The starting design is a 118-residue nanobody that sits with all three CDR loops against helices and loops of its target, the multifunctional methyltransferase subunit TRM112-like protein At1g22270.

Target: MRLLTHNMLSSNIKGVANGFPLKIEVEKVVQKEVDFNIDFLKNMFYKVEWKALAEASRTMGYAELPENADAAMLESDDFLHKFHHALLELHLEEGALVCPETGRKFPVTKGIPNMLLHEDEV

Starting nanobody: EVQLVESGGGLVQPGGSLTLSCAASGFTFSLNFMAWYRQAPGKKRELVAAIEVLGYRLYMDSVKGRFTISRDNAKNSVYLQMNSLRAEDTAVYYCARFDISLRGADSWGQGTLVTVSS

Structure prediction before any mutation:
Amino acid sequence: MRLLTHNMLSSNIKGVANGFPLKIEVEKVVQKEVDFNIDFLKNMFYKVEWKALAEASRTMGYAELPENADAAMLESDDFLHKFHHALLELHLEEGALVCPETGRKFPVTKGIPNMLLHEDEV
Amino acid sequence: EVQLVESGGGLVQPGGSLTLSCAASGFTFSLNFMAWYRQAPGKKRELVAAIEVLGYRLYMDSVKGRFTISRDNAKNSVYLQMNSLRAEDTAVYYCARFDISLRGADSWGQGTLVTVSS
């Protein structure tokens, strides 16, 4: 699971009001190269919730992202490379995603989160 | 304006296969996450599968290993290959554009009916 995917996910358990961001329990992180694309990164910057990304990145063992970011930072190649690496190249291979309100765990196995619930669980 | 047009629905026997297609227009397809949802009669619409811009895929548990989501950015299209179909897969299937900031769909197609019965 990439952190881009983590940023799109929330807990949809019935009665949960604050299901984002999901907490991450790490068992195994791997890195996989992705081609650098400035236009993609600039577009994604306005769509991601930055604090969730930065916190998740630190939990995944990458502490290079600033705690806060603004659009002026998109002019920095150094920032863009760090953003690219955290967003796209860190993979949670084994672990769990945890609902921040209820503590319900959603396993991640072989890099795939089990976030989709059966109808009887919502 | 955003347009999503589903096709490929129909009647199929249990254990059979179908391929759903969705043609997209009115937005930059290659920069957007796409998803398939379904709605069975009397049920809420549920996320079936999603695909991010670089091809990472998510599936609901009941379809994992049977369904495959894919995209073709050159044709502005997203697909759902459905294999080993079961009666419980009977639903209207919707193509959707997934919005990361909403953590949900922001645009929907009209839907295509899949009926699995003997």
């Amino acid at each position: 699971m990439r952190l881009l995917t983590h940023n799109m996910l929330s807990s949809n358990i019935k009665g949960v009001a604050n299901g984002f961001p999901l907490k991450i329990e790490v068992e195994k992180v791997v890195q996989k190269e992705v081609d650098f694309n400035i236009d993609f990164l600039k577009n994604m910057f306005y769509k991601v919730e930055w604090k969730a990304l930065a916190e998740a990145s630190r939990t995944m063992g990458y502490a290079e992202l600033p705690e806060n970011a603004d659009a002026a930072m998109l002019e920095s190649d150094d920032f863009l490379h760090k953003f690219h690496h955290a967003l796209l190249e860190l993979h949670l291979e084994e672990g769990a995603l945890v609902c921040p309100e209820t503590g319900r765990k959603f396993p991640v196995t072989k890099g795939i989160p089990n976030m989709l619930l059966h109808e009887d669980e919502v | 304006e955003v347009q999503l047009v589903e096709s490929g629905g129909g009647l199929v026997q249990p254990g059979g296969s179908l391929t759903l297609s969705c043609a997209a227009s009115g937005f930059t397809f290659s920069l957007n996450f796409m998803a398939w949802y379904r709605q069975a009669p009397g049920k809420k619409r549920e996320l079936v599968a999603a695909i991010e811009v670089l091809g990472y895929r998510l599936y609901m548990d009941s379809v994992k290993g049977r369904f495959t989501i894919s995209r073709d950015n050159a044709k502005n299209s997203v697909y759902l290959q459905m294999n080993s179909l079961r009666a419980e897969d009977t639903a209207v299937y919707y193509c959707a554009r997934f919005d990361i900031s909403l953590r949900g769909a922001d645009s929907w197609g009209q839907g295509t009916l899949v009926t699995v019965s003997s």

Numbering runs sequentially along each chain, without an antibody scheme. Binder residues F33 in CDR1 and F98, I100 and R103 in CDR3 gather around target M8. In CDR2, E52 forms a salt bridge with target R2, while V53, L54 and L58 rest against target F40, L88 and P113, respectively. All structures and binding outcomes here are computer predictions, not measurements. Each mutant of the binder is compared with the parent, the best design so far.

Q: Binder E52 pairs with target R2, and S101 grazes target K47. What do E52→Y and S101→D do?

A: They are predicted to weaken binding, and no reliable pose emerges. Losing the charge pair is a plausible cause, though neither mutation is isolated.

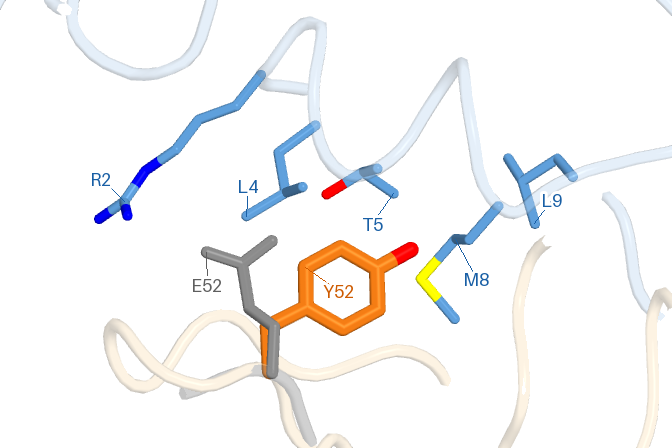
E52→Y is overlaid on the parent's pose, with the old side chain gray, the new one orange, and target R2, L4, T5, M8 and L9 blue. In every panel, a dashed line is a polar contact in that particular model; the discussion ignores those that don't recur across predictions.

Q: Binder F98 lies against target M8. How does F98→R fare?

A: This mutant is a poorer predicted binder, with an uncertain placement. In this parent, the new charge may lack a partner.

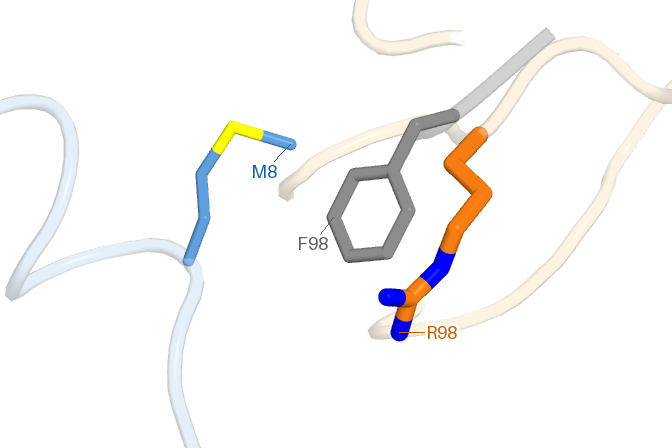
F98→R is shown beside target M8.

Q: Binder R103 hydrogen-bonds to target N7 and touches target F20 and, like F98, target M8. What about F98→P with R103→Y?

A: Predicted binding weakens, and the pose is unresolved. Proline may distort CDR3, or tyrosine may fail to replace arginine's hydrogen bonds.

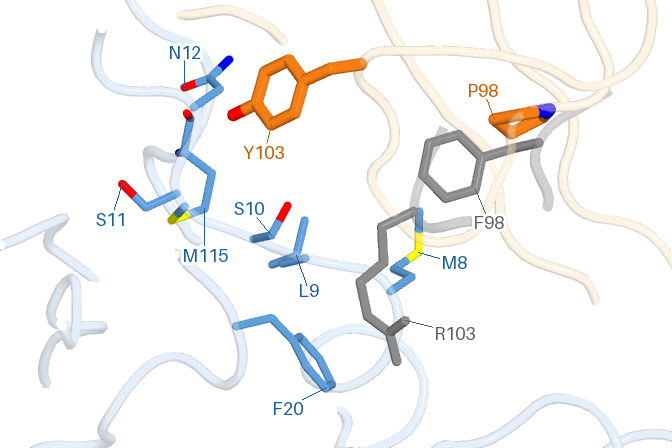
R103→Y and F98→P are overlaid on the parent's pose near target M8, L9 and F20.

Q: In CDR2, V53 leans on target F40. What follows from V53→P?

A: It is predicted to strengthen binding, and the mutant becomes the parent. P53 keeps that contact, while binder N32 gains a hydrogen bond to target K47. Proline may steady the loop while still offering the aromatic ring a nonpolar surface.

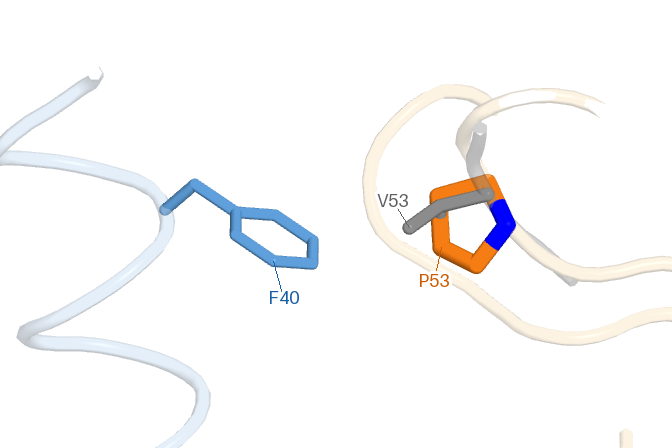
V53→P is shown beside target F40.

Q: Suppose binder F98, still against target M8, shrinks through F98→S?

A: Predicted binding is about the same. Serine still touches target M8 in a shifted pose, and target K47 trades its bond with binder N32 for a salt bridge with binder D99. The aromatic ring seems dispensable, but the parent stays.

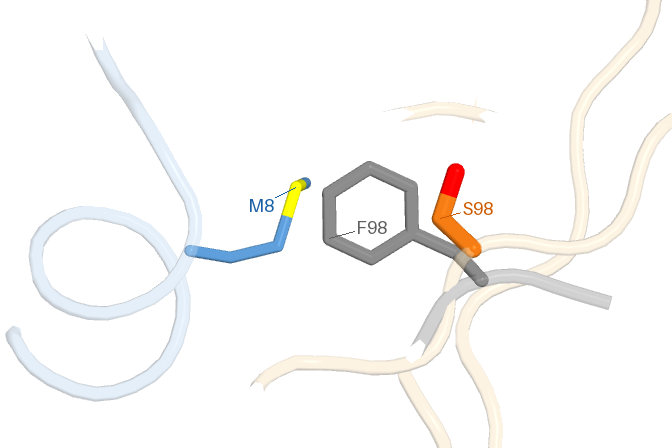
F98→S appears next to target M8.

Q: Binder N32 bonds to target K47, and E52 to target R2 and T5. What happens with N32→P and E52→N?

A: The mutant is predicted to bind far more weakly and cannot be placed reliably. Proline lacks the hydrogen-bonding amide and asparagine lacks the charge, so either loss could matter.

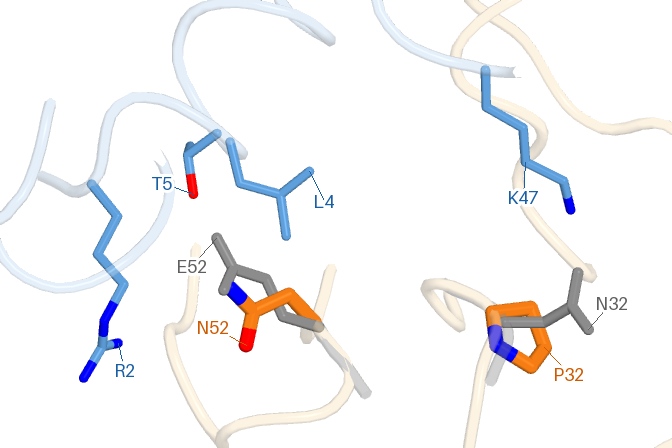
E52→N and N32→P are shown with target R2, T5 and K47.

Q: Binder R103 bonds to the backbone of target N7 and lies against target M8 and F20. What does R103→S do?

A: It is predicted to weaken binding greatly, leaving no trustworthy pose. Serine is probably too short to span those contacts.

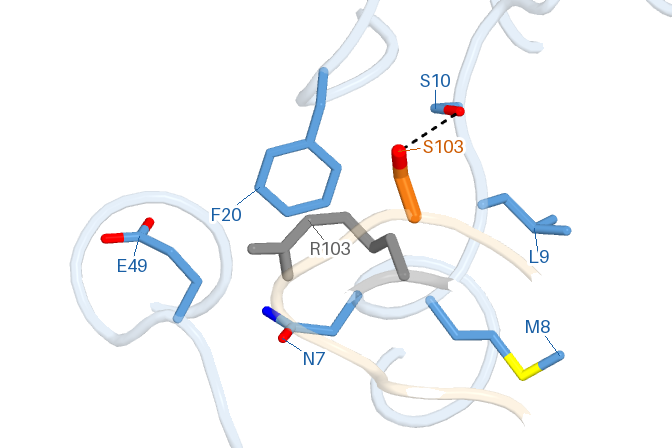
R103→S is shown near target N7, M8 and F20.

Q: Binder I100 and R103 both touch target M8. How do two aromatics, I100→F and R103→W, compare?

A: They make a far poorer predicted binder, with no settled pose. The rings may crowd this site, though their separate effects are unknown.

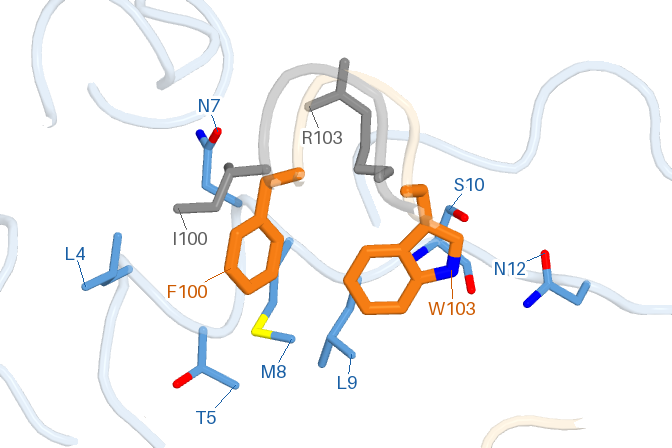
R103→W and I100→F are overlaid on the parent's pose near target L4, N7 and M8.

Q: Binder E52 engages target R2 and T5, F98 touches target M8, and G104 has no steady contact. What comes of E52→D, F98→R and G104→R?

A: This mutant is predicted to bind more tightly, and all three mutations carry forward. The pose shifts: D52 keeps the salt bridge to target R2, R98 touches target M8 and pairs with target E119, and R104 grazes target E121. Binder L31 gains contact with target M44, while N32 loses its hydrogen bond. Since F98→R alone hurt in an earlier parent, its value probably depends on its surroundings.

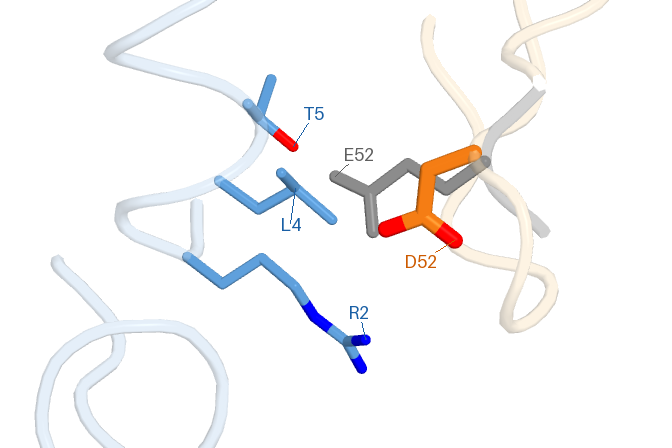
E52→D is shown with target R2, L4 and T5.

Q: In this parent, R103 still contacts target N7, M8 and F20. What does R103→W do alone?

A: Predicted binding is much weaker, and the pose is uncertain. Bulk apparently cannot replace arginine's flexible reach and hydrogen-bonding tip.

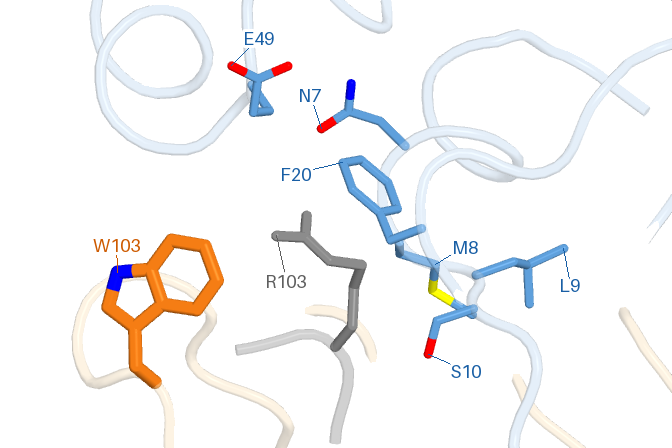
R103→W is overlaid on the parent's pose beside target N7, M8 and F20.

Q: Binder L58 rests on target T5 and P113, and R103 on target N7, M8 and F20. What about L58→E with R103→H?

A: The pair is predicted to weaken binding. H103 bonds to the backbone of target N7 and M8 and still meets target F20, but E58 only brushes its neighbours. Lost nonpolar packing at binder position 58 may contribute.

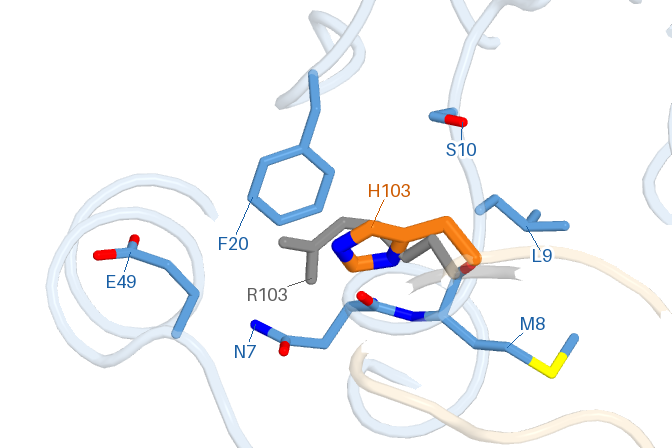
R103→H appears with target N7, M8 and F20.

Q: Binder L54 contacts target F40 and L88, and L58 contacts target T5 and P113. How do L54→N and L58→V fare?

A: The result is a much poorer predicted binder without a dependable pose. A polar amide probably suits the greasy patch badly, and valine may fall short of leucine's contacts.

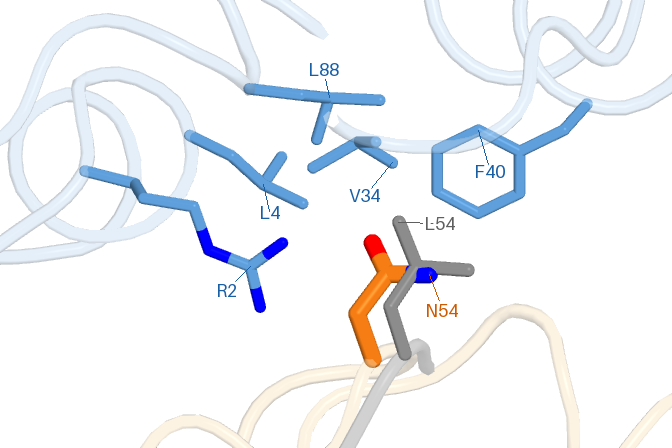
L54→N is shown among target L4, V34, F40 and L88.

Q: Binder L31 touches target F40, N43 and M44, A50 has no steady partner, and L54 meets target F40 and L88. What do L31→E, A50→L and L54→W do?

A: Predicted binding hardly changes, so the parent stays. W54 spreads onto target R2, L4 and V34, and L50 reaches target M8. However, E31 keeps only target F40, which binder P53 loses. Gains and losses may cancel.

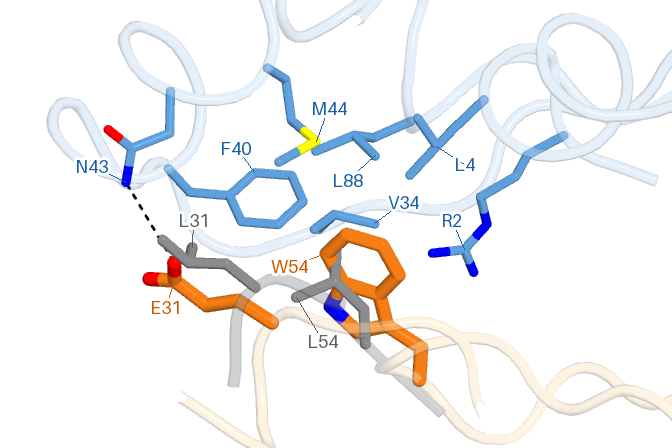
L54→W and L31→E are shown with target V34, F40, M44 and L88.

Q: Binder F33 covers target L4 and M8, while L58 meets target T5 and P113. What follows from F33→D and L58→I?

A: The mutant is predicted to bind far more weakly, and its placement is unclear. Putting a charge against nonpolar side chains is the likelier cause, although isoleucine could contribute.

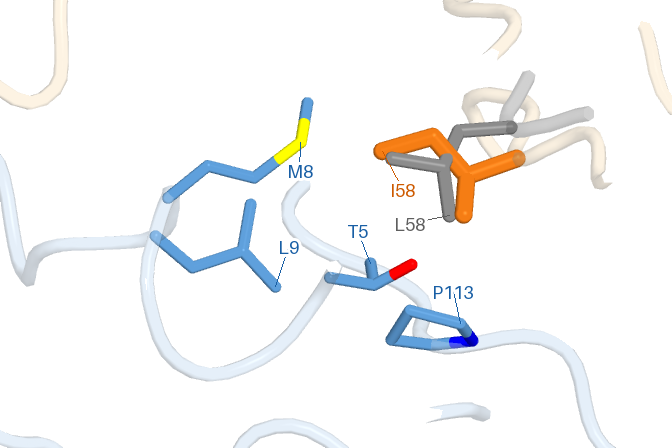
L58→I is shown near target T5, M8 and P113.

Q: Binder Y56 bonds to the backbone of target M1 and G111, and R103 to that of target N7. What about Y56→V with R103→T?

A: Together they are predicted to weaken binding sharply, with no credible pose. Both shorter side chains probably fail to supply those hydrogen bonds.

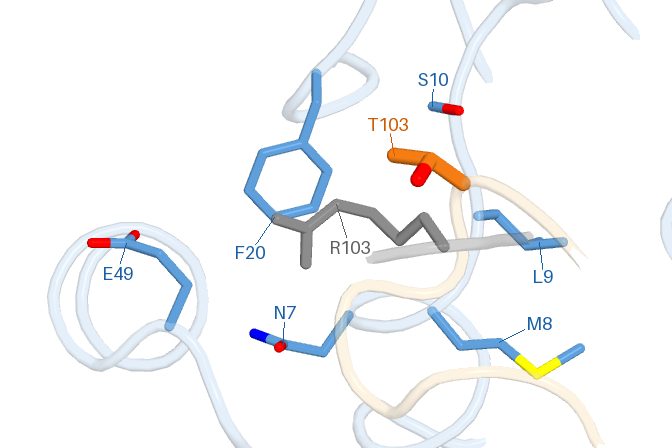
R103→T is overlaid on the parent's pose near target N7, M8 and F20.

Q: What if R103→V puts a nonpolar side chain where arginine meets target N7, M8 and F20?

A: This is a far poorer predicted binder, lacking a reliable pose. Valine has neither the length nor a side-chain hydrogen-bond donor, and both probably matter.

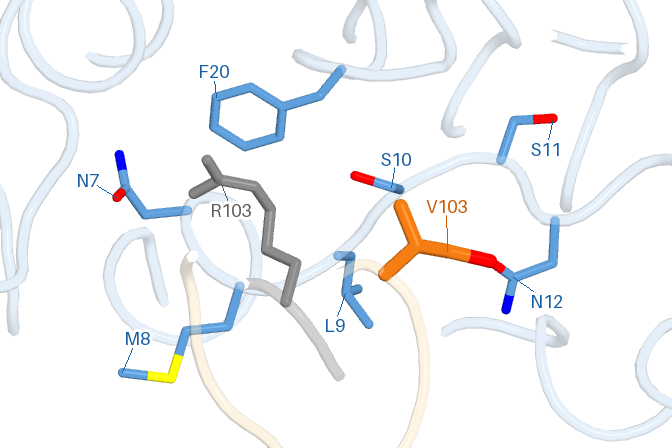
R103→V appears beside target N7, M8 and F20.

Q: Binder L58 sits on target T5 and P113, and D106 has no lasting contact. How do L58→M and D106→V compare?

A: They are predicted to strengthen binding, giving a new parent. M58 keeps both contacts, V106 makes no steady ones, and binder Y56 gains packing against target R2. Flexible methionine may fit better, but the contacts do not clearly explain the gain.

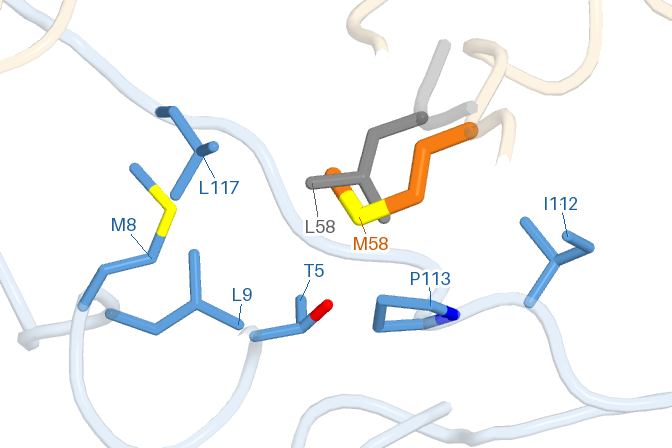
L58→M is shown with target T5, M8 and P113.

Q: Binder R57 skims target I112, and S101 bonds to the backbone of target K47. What do R57→P and S101→T do?

A: The mutant is predicted to bind more tightly and becomes the parent. Both contacts persist, and binder L54 now also meets target R2. Proline and branched threonine may restrain their loops, though the contacts alone say little.

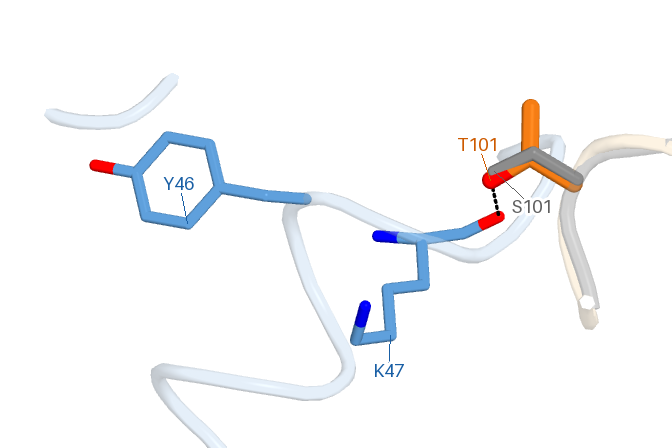
S101→T is shown beside target Y46 and K47.

Q: Binder F33 lies against target L4, T5 and M8, and D52 pairs with target R2. What happens with F33→I and D52→Y?

A: Predicted binding weakens greatly, and no dependable pose remains. Losing the salt bridge, the broad aromatic face, or both could account for it.

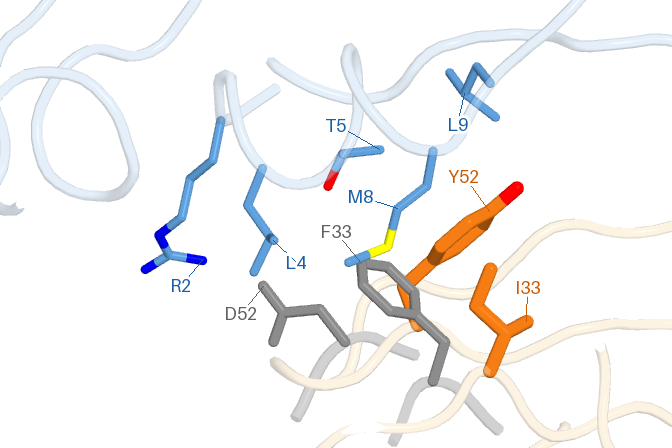
D52→Y and F33→I are shown with target R2, L4, T5 and M8.

The best design overall carries E52→D, V53→P, R57→P, L58→M, F98→R, S101→T, G104→R and D106→V. It is a far better predicted binder than the start, with a confidently modelled interface.

Final nanobody: EVQLVESGGGLVQPGGSLTLSCAASGFTFSLNFMAWYRQAPGKKRELVAAIDPLGYPMYMDSVKGRFTISRDNAKNSVYLQMNSLRAEDTAVYYCARRDITLRRAVSWGQGTLVTVSS

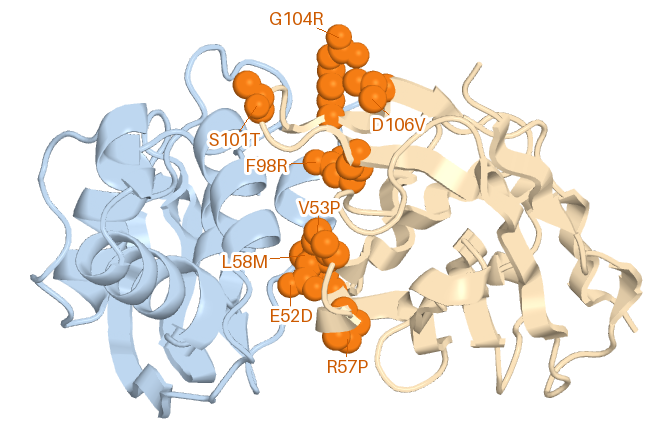
The whole final complex shows the target in pale blue and the binder in pale orange, with side chains that differ from the start as orange spheres.

The predictions favor a binder that surrounds target M8, with F33 against it and R103 reaching target F20 and the backbone of target N7. In CDR2 they favor an acid at 52 for target R2, proline at 53 and a sizeable nonpolar residue at 54 for target F40, and methionine or leucine at 58 for target T5 and P113. Binder Y56 and T101 add hydrogen bonds to the target backbone. The target's acidic tail offers further partners: in the final model, binder R98 and framework K44 pair with target E121 and D120, respectively, although arginine at 98 appears to depend on context.

Above all, the predictions argue against replacing binder R103, whether with small, branched or bulky aromatic residues. With less certainty, because these mutations came in pairs, they also disfavor removing the acid at binder position 52, shortening Y56, or putting polar or charged side chains at 33, 54 and 58.